# Minibinder mutations at the surface of a DUF1566 protein

The target is a DUF1566 domain-containing protein from Comamonadaceae.

Target sequence: MHITINNPVFNFHTAQPAMASALFASLLRDGEDEPSATEGPTNRPSIGEYWAGQGGIYAGDFQGDDGVPFGLIVAAEQDVGRARWAPDGERELSDWDGLENTKRIRKECPAADLAAKYERDGHSDFYLPARRELNFAGATLHSTFGKDSWYWTSTPYSESYAWAVDFGIGATDCRYRSSEYRVRPFRRFIY

Starting binder sequence: SLRQAVKDLYFDEFEKYTKKEMKKKESEEGASPDDLEKVENEIQSNFDEFIDEQVKKVKEELQ

The two are predicted to dock like this:
Amino acid sequence: MHITINNPVFNFHTAQPAMASALFASLLRDGEDEPSATEGPTNRPSIGEYWAGQGGIYAGDFQGDDGVPFGLIVAAEQDVGRARWAPDGERELSDWDGLENTKRIRKECPAADLAAKYERDGHSDFYLPARRELNFAGATLHSTFGKDSWYWTSTPYSESYAWAVDFGIGATDCRYRSSEYRVRPFRRFIY
Amino acid sequence: SLRQAVKDLYFDEFEKYTKKEMKKKESEEGASPDDLEKVENEIQSNFDEFIDEQVKKVKEELQ
């Protein structure tokens, strides 16, 4: 395999947007697609309905790598603003645990801080969703997301990039951290 | 996947290139967040096309 990247003359064209769409269809299916069939709490609404007293819209039951399910709750606003991600640097963060990611980076990550500052219905435990959490809610609450730009996740991709989702083109991809993208806070209902 | 492996091979240089171009755009008077997003989209699109071309070349060599 021969590499020319030390002389970075990429053949840049703006005419190839269809490739991003094809790649992203398979990635959007990686989240938890089916909520548990077991009975939930008596006051839990249907997916897509506001959960009274819980701060947002119920997106379904999510579980990450620890196998422990929780009710995923998404702020009712399409976003609470736009912000940059954290400064450059490698970070060992989760692709599913946005609550832990947010705790670790909020002091240096404007997008995470913006999500963590959100309060609703007496709850202040909101966070910037990890890649798999945002993809999951994107599948179950797709119509509630804006289609005009990217949404930040709390999952890093590389030194200068983090994962984001564009619901208009159906893409989950790395985005440059200093870009200002939309933030929609998530929260967990613990069973 | 082969595509991800090829992308990983070039990603460090792509990241350096993008950082340079985005900082240059950020320093321009009147550049908006929307202007920065457009530049990032163009750079990303060209990189994705470049990677697809490299993947195609690798597949042709393996046949």

All structures and binding effects here are predictions from computer-modelled interfaces, not measurements.

## The helices around target Y157, Y161 and C174

The first candidate, K7R/P33A/K57A, is predicted to strengthen binding. On binder helix 1, K7 forms a salt bridge with target D173, whereas R7 hydrogen-bonds to target Y157 in a shifted pose. On helix 2, A33 rests against target E180 as proline did, and position 57 has no stable contact. Arginine's longer reach may help, but no mutation is tested alone. This candidate becomes the parent sequence.

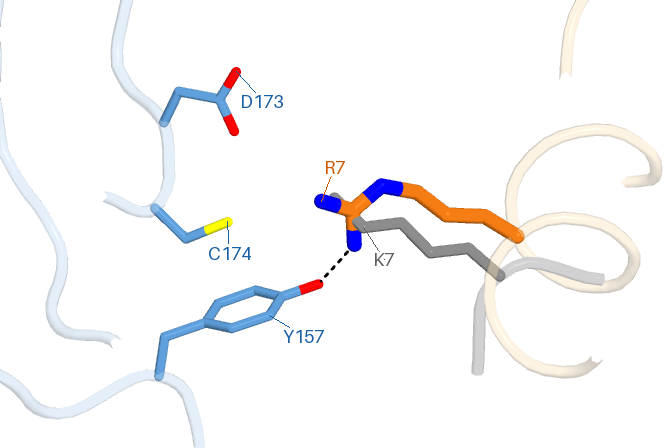
K7R near target Y157, D173 and C174, with the old side chain gray, the new one orange and target residues blue. In every panel, a dashed line is a polar contact in that particular model; the discussion ignores those that don't recur across predictions.

With E21K/Q44F, the modelled interface deteriorates. Binder position 21 stays out of contact. On helix 2, Q44 only grazes target D173, C174 and R175, while F44 packs against target Y161 and C174. The pose moves and binder F11 and F14 lose Y161, suggesting that the new ring competes with them. The parent sequence is kept.

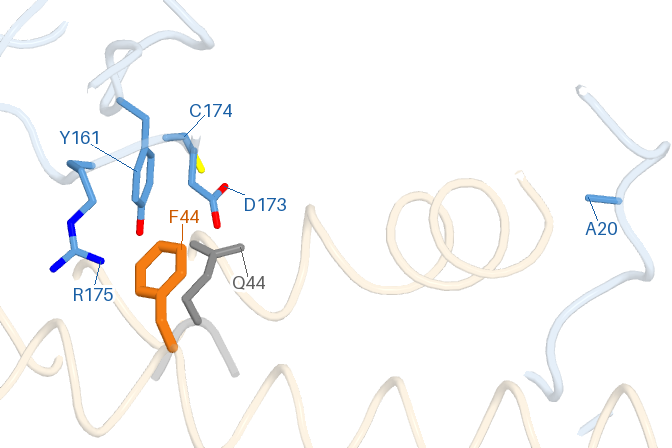
Q44F beside target Y161, D173, C174 and R175.

L9Y/K19Y is predicted to bind more weakly and is dropped. Binder position 9 makes no lasting contact. Y19 keeps lysine's packing on target Y176 and adds contacts with target S160 and Y161, but cannot form the salt bridge to target D88. As the binder shifts, its E15 and N41 gain hydrogen bonds, while R7 loses target Y157 and F11 and F14 lose target Y161. The gains apparently do not cover the losses.

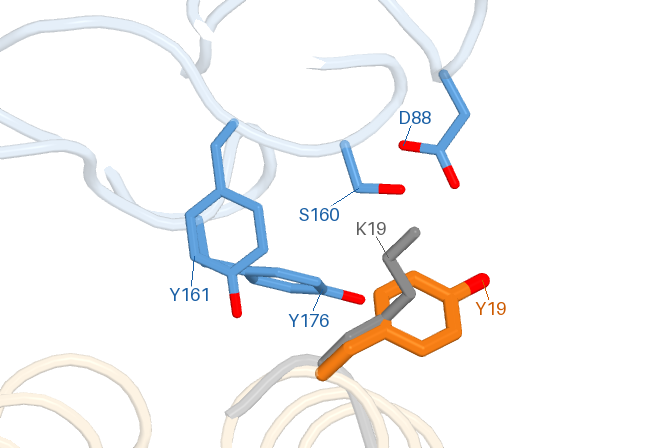
K19Y near target D88, S160, Y161 and Y176, with the old binder laid onto the new pose.

K38A/S45K leaves predicted binding essentially unchanged. Neither helix 2 position holds a steady contact before or after. A shift in pose pairs binder D34 with target R82, to no evident benefit, and the parent sequence stays.

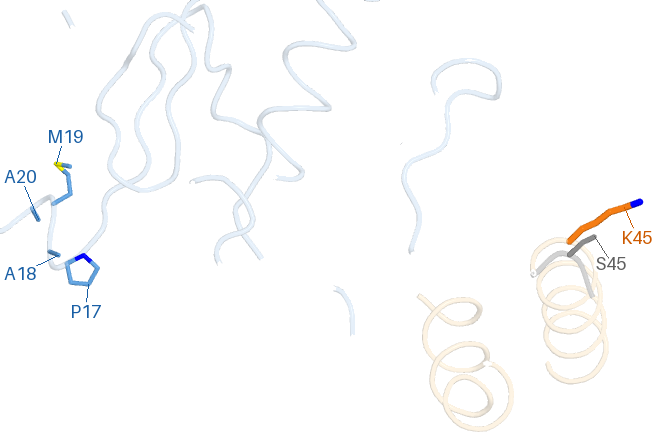
S45K with target P17, A18, M19 and A20.

F11Q/Q44F is predicted to bind much more tightly. Binder F11 covers target Y157, Y161 and C174, whereas Q11 touches only Y157, and F44 now packs on target C174 and R175. In the new pose, binder E15 and K19 gain backbone hydrogen bonds with target Y161, although R7 leaves target Y157, F14 leaves Y161 and E15 loses its bond to the target S160 backbone.

Q44F fared poorly alongside E21K with F11 present, so this patch may suit one phenylalanine better than two. Neither mutation is isolated, and both enter the parent sequence.

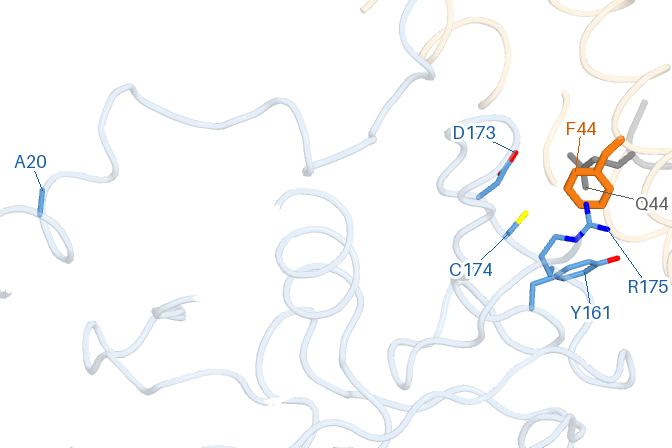
Q44F near target Y161, D173, C174 and R175.

## Charged contacts along both helices

For R7H/A33Y, the modelled interface deteriorates sharply. In the parent sequence, R7 now forms a salt bridge with target D173, which the shorter, mostly neutral histidine would struggle to keep. Tyrosine may also be too bulky where A33 meets target E180. The candidate has no reliable pose, so these explanations are inferences, and it is discarded.

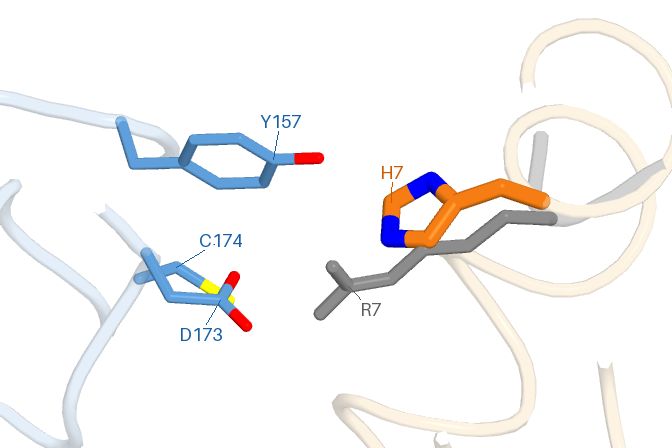
R7H laid onto the parent pose, near target Y157, D173 and C174.

E15L/E26A/N41E is predicted to weaken binding greatly and is set aside. Binder E15 hydrogen-bonds to target S158 and lies against Y161, and leucine has no polar tip for that bond. Binder N41 hydrogen-bonds to target R175, while E26 only brushes target Y176 and S178. Glutamate at 41 might seem to suit R175, but the model cannot place this candidate with confidence, leaving the individual effects unknown.

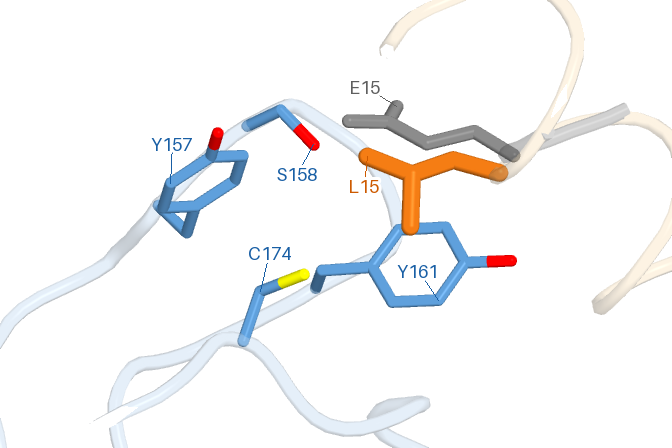
E15L superimposed on the parent pose beside target Y157, S158, Y161 and C174.

M22V/E37N is also predicted to bind far more weakly, and is not kept. Binder M22 packs on target Y176, which the shorter valine may not reach. Binder E37 pairs with target R82, hydrogen-bonds to S149 and lies against Y181; asparagine lacks both its charge and its length. Either change could explain why no dependable pose emerges.

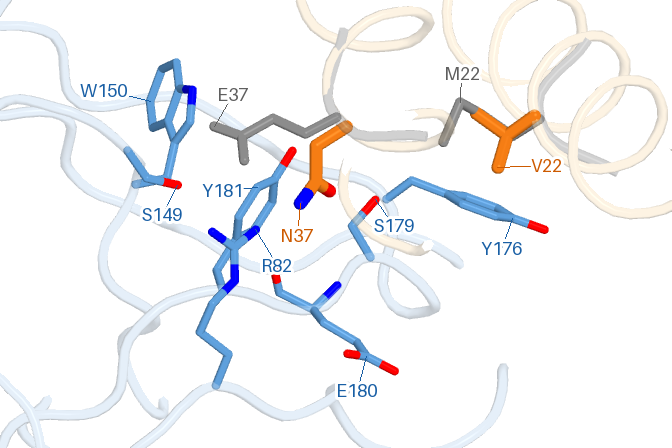
M22V and E37N laid onto the parent pose, with target R82, S149, Y176 and Y181.

R7I/K19V/E40L brings a large predicted loss of binding and is rejected. The original side chains form salt bridges with target D173, D88 and R175, respectively. Binder E40 also hydrogen-bonds to target S179, Y181 and the Y176 backbone. Hydrophobic replacements would leave these polar groups without partners, which plausibly accounts for the uncertain pose.

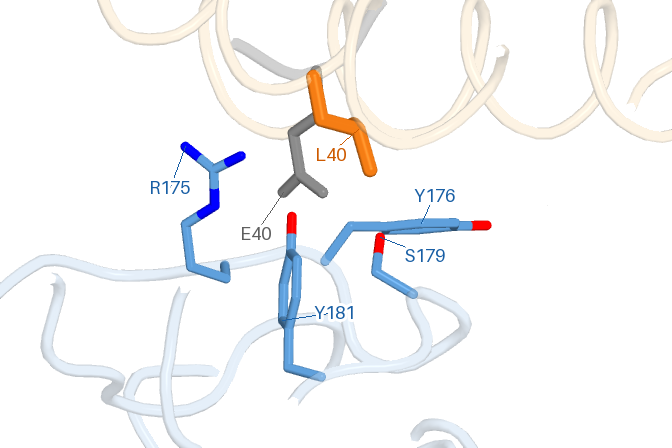
E40L overlaid on the parent pose among target R175, Y176, S179 and Y181.

With E26L/F44Y, predicted binding weakens markedly, and the parent sequence stands. Binder E26 is marginal to the interface, and tyrosine only adds a hydroxyl to the ring that packs on target C174 and R175. That hydroxyl may be hard to accommodate, but there is no trustworthy pose, and the parent's contacts do not readily explain so large an effect.

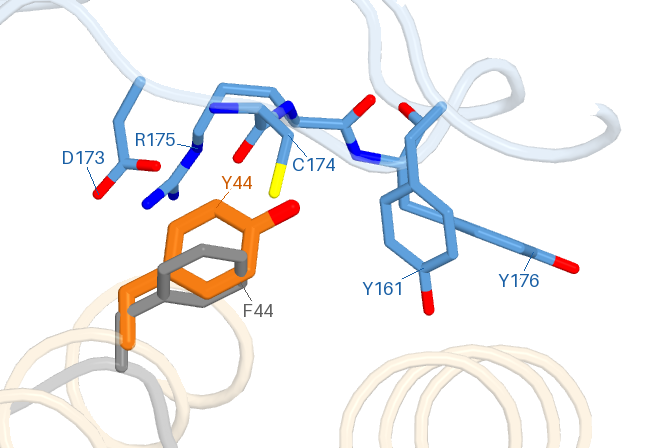
F44Y laid onto the parent pose near target Y161, C174 and R175.

## Polar contacts with target S158, R175 and R82

E15Q/N41S is predicted to bind much more weakly, yields no settled pose and is dropped. Glutamine keeps the length of binder E15 but loses its charge, possibly making it a poorer hydrogen-bond acceptor for target S158. Serine may be too short to reach target R175 as N41 does.

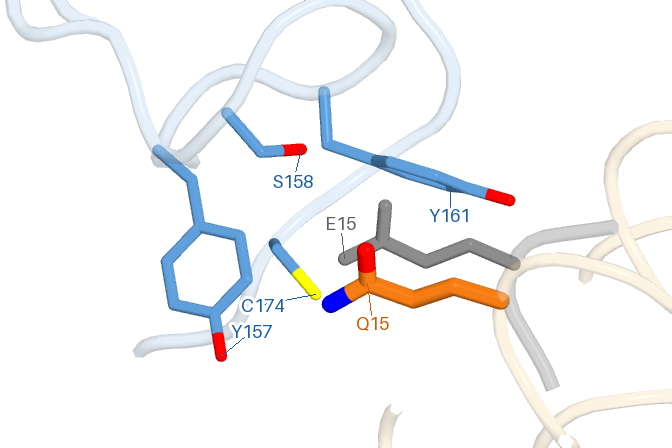
E15Q beside target Y157, S158, Y161 and C174.

The modelled interface deteriorates severely with E15Q/M22H/F44V, which is not retained. Besides neutralizing binder position 15, it puts a polar ring in place of the methionine against target Y176 and shrinks the side chain covering target C174 and R175. Lost packing could contribute, though no pose is reliable enough to show it.

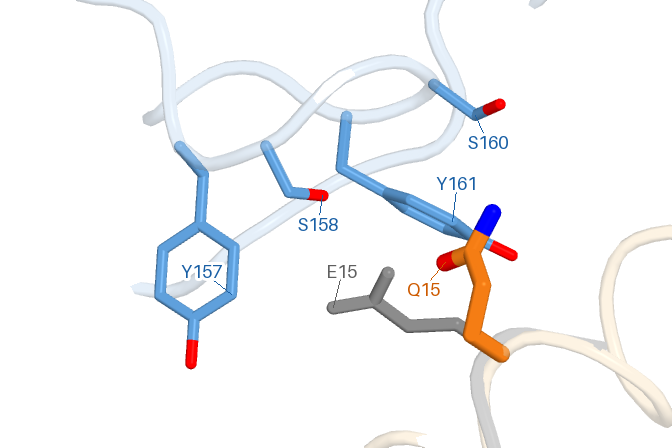
E15Q superimposed on the parent pose, with target Y157, S158, S160 and Y161.

A33E/E40D is predicted to weaken binding substantially and leaves the binder's placement unresolved. Glutamate at binder position 33 would bring a like charge next to target E180. Aspartate keeps the charge of E40 but is one carbon shorter, perhaps too short to link target R175, S179 and Y181. The parent sequence is unchanged.

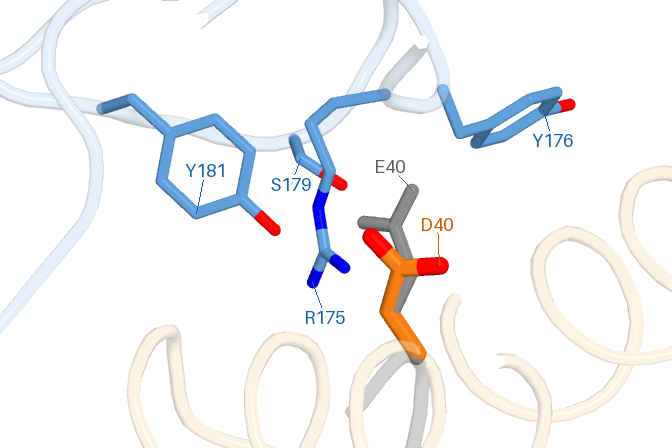
E40D laid onto the parent pose near target R175, Y176, S179 and Y181.

For R7K/E15D/E40D, predicted binding is again far weaker, with no convincing pose, and the candidate is discarded. Every charge is preserved, but each side chain is shorter. Lysine at 7 pairs with target D173 in the starting design, so suspicion falls more on the aspartates and their reach toward target S158 and R175.

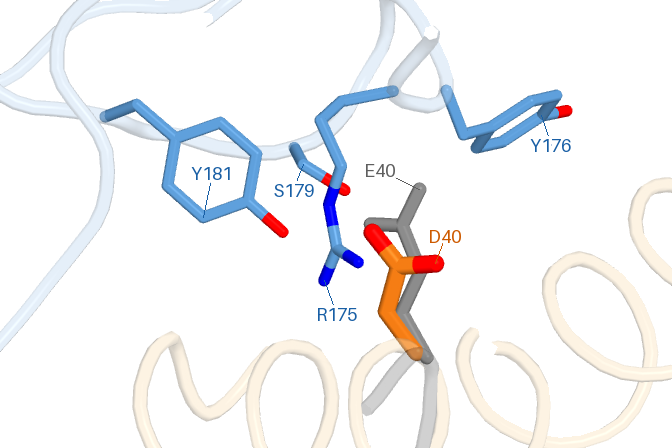
E40D overlaid on the parent pose, with target R175, Y176, S179 and Y181.

E26D/E37L/N41S is predicted to bind far more weakly and is set aside. Leucine cannot reproduce the bonds from binder E37 to target R82 and S149, and serine may lose the link from N41 to target R175. These changes seem likelier causes of the ill-defined pose than shortening the peripheral E26.

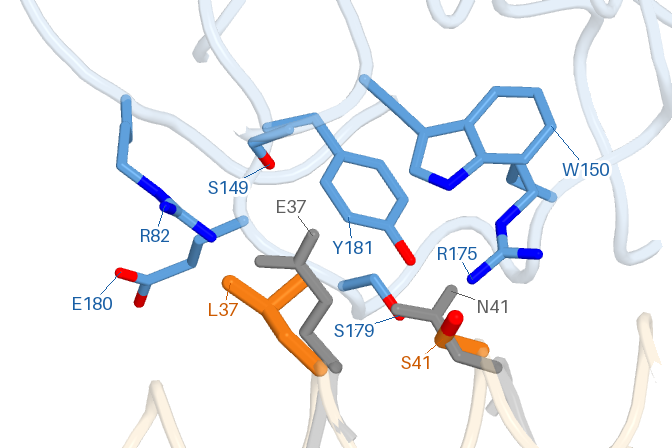
E37L and N41S laid onto the parent pose near target R82, S149, R175 and Y181.

Under R7E/E15R, the modelled interface deteriorates greatly and no credible pose remains. The swap preserves net charge, but E7 would face the acidic target D173, and R15 would replace the acceptor for target S158 with a bulky donor. The placement of charges appears to matter, and the parent sequence is retained.

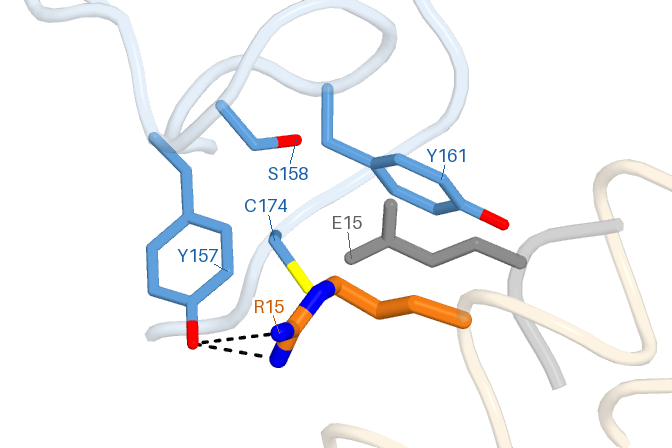
E15R near target Y157, S158, Y161 and C174.

## Positions outside the contact surface

D12P/D48L is predicted to strengthen binding. Neither position, on binder helices 1 and 2 respectively, has a steady target contact before or after. The pose shifts, and binder F44 trades target C174 for W150. D48 lies near target D173 in the starting design, so removing its charge may ease repulsion, but the contacts do not establish a cause. Proline usually strains a helix, and its own contribution is unknown. Both mutations are carried forward.

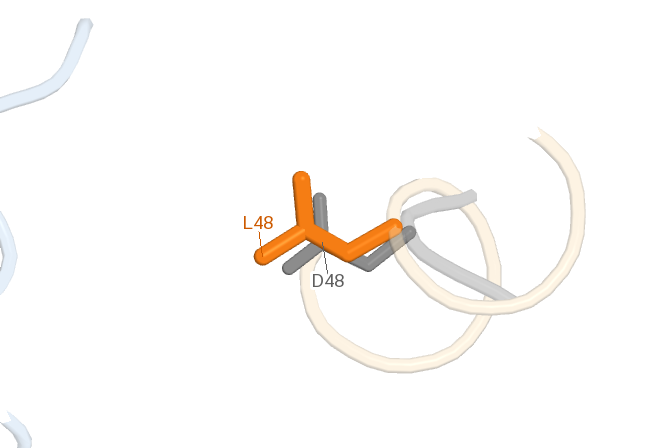
D48L, with no target residue close enough to be drawn.

## The resulting interface

The best design carries K7R/F11Q/D12P/P33A/Q44F/D48L/K57A. It has a confidently modelled interface and is predicted to bind much more tightly than the starting design.

Final binder sequence: SLRQAVRDLYQPEFEKYTKKEMKKKESEEGASADDLEKVENEIFSNFLEFIDEQVKAVKEELQ

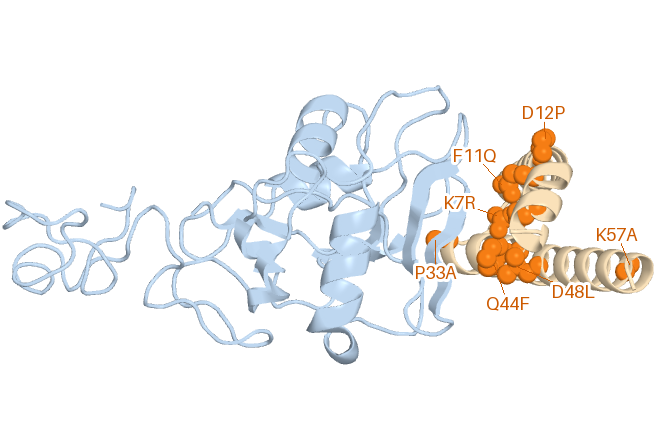
The whole final complex, with the target pale blue, the binder pale orange and side chains that differ from the start as orange spheres.

The predictions favor long, charged side chains matched to this target's polar surface. On binder helix 1, these are R7 for target D173, E15 for target S158 and Y161, and K19 for target D88. On helix 2, E37 meets target R82 and S149, and E40 links target R175, Y176, S179 and Y181. Binder N41 adds a neutral amide that hydrogen-bonds to target W150 and R175.

For packing, the models favor binder T18 against target Y161, a flexible M22 against target Y176, and a small residue at 33 beside target E180. They also prefer phenylalanine at 44, finally against target W150 and D173, together with glutamine at 11 against target Y157.

Because mutations are always combined, the cautions for individual positions are tentative. The predictions argue against shortening or neutralizing the glutamates at 15, 37 and 40, removing the positive charges at 7 and 19, placing acids opposite target D173 or E180, and having phenylalanine at both 11 and 44.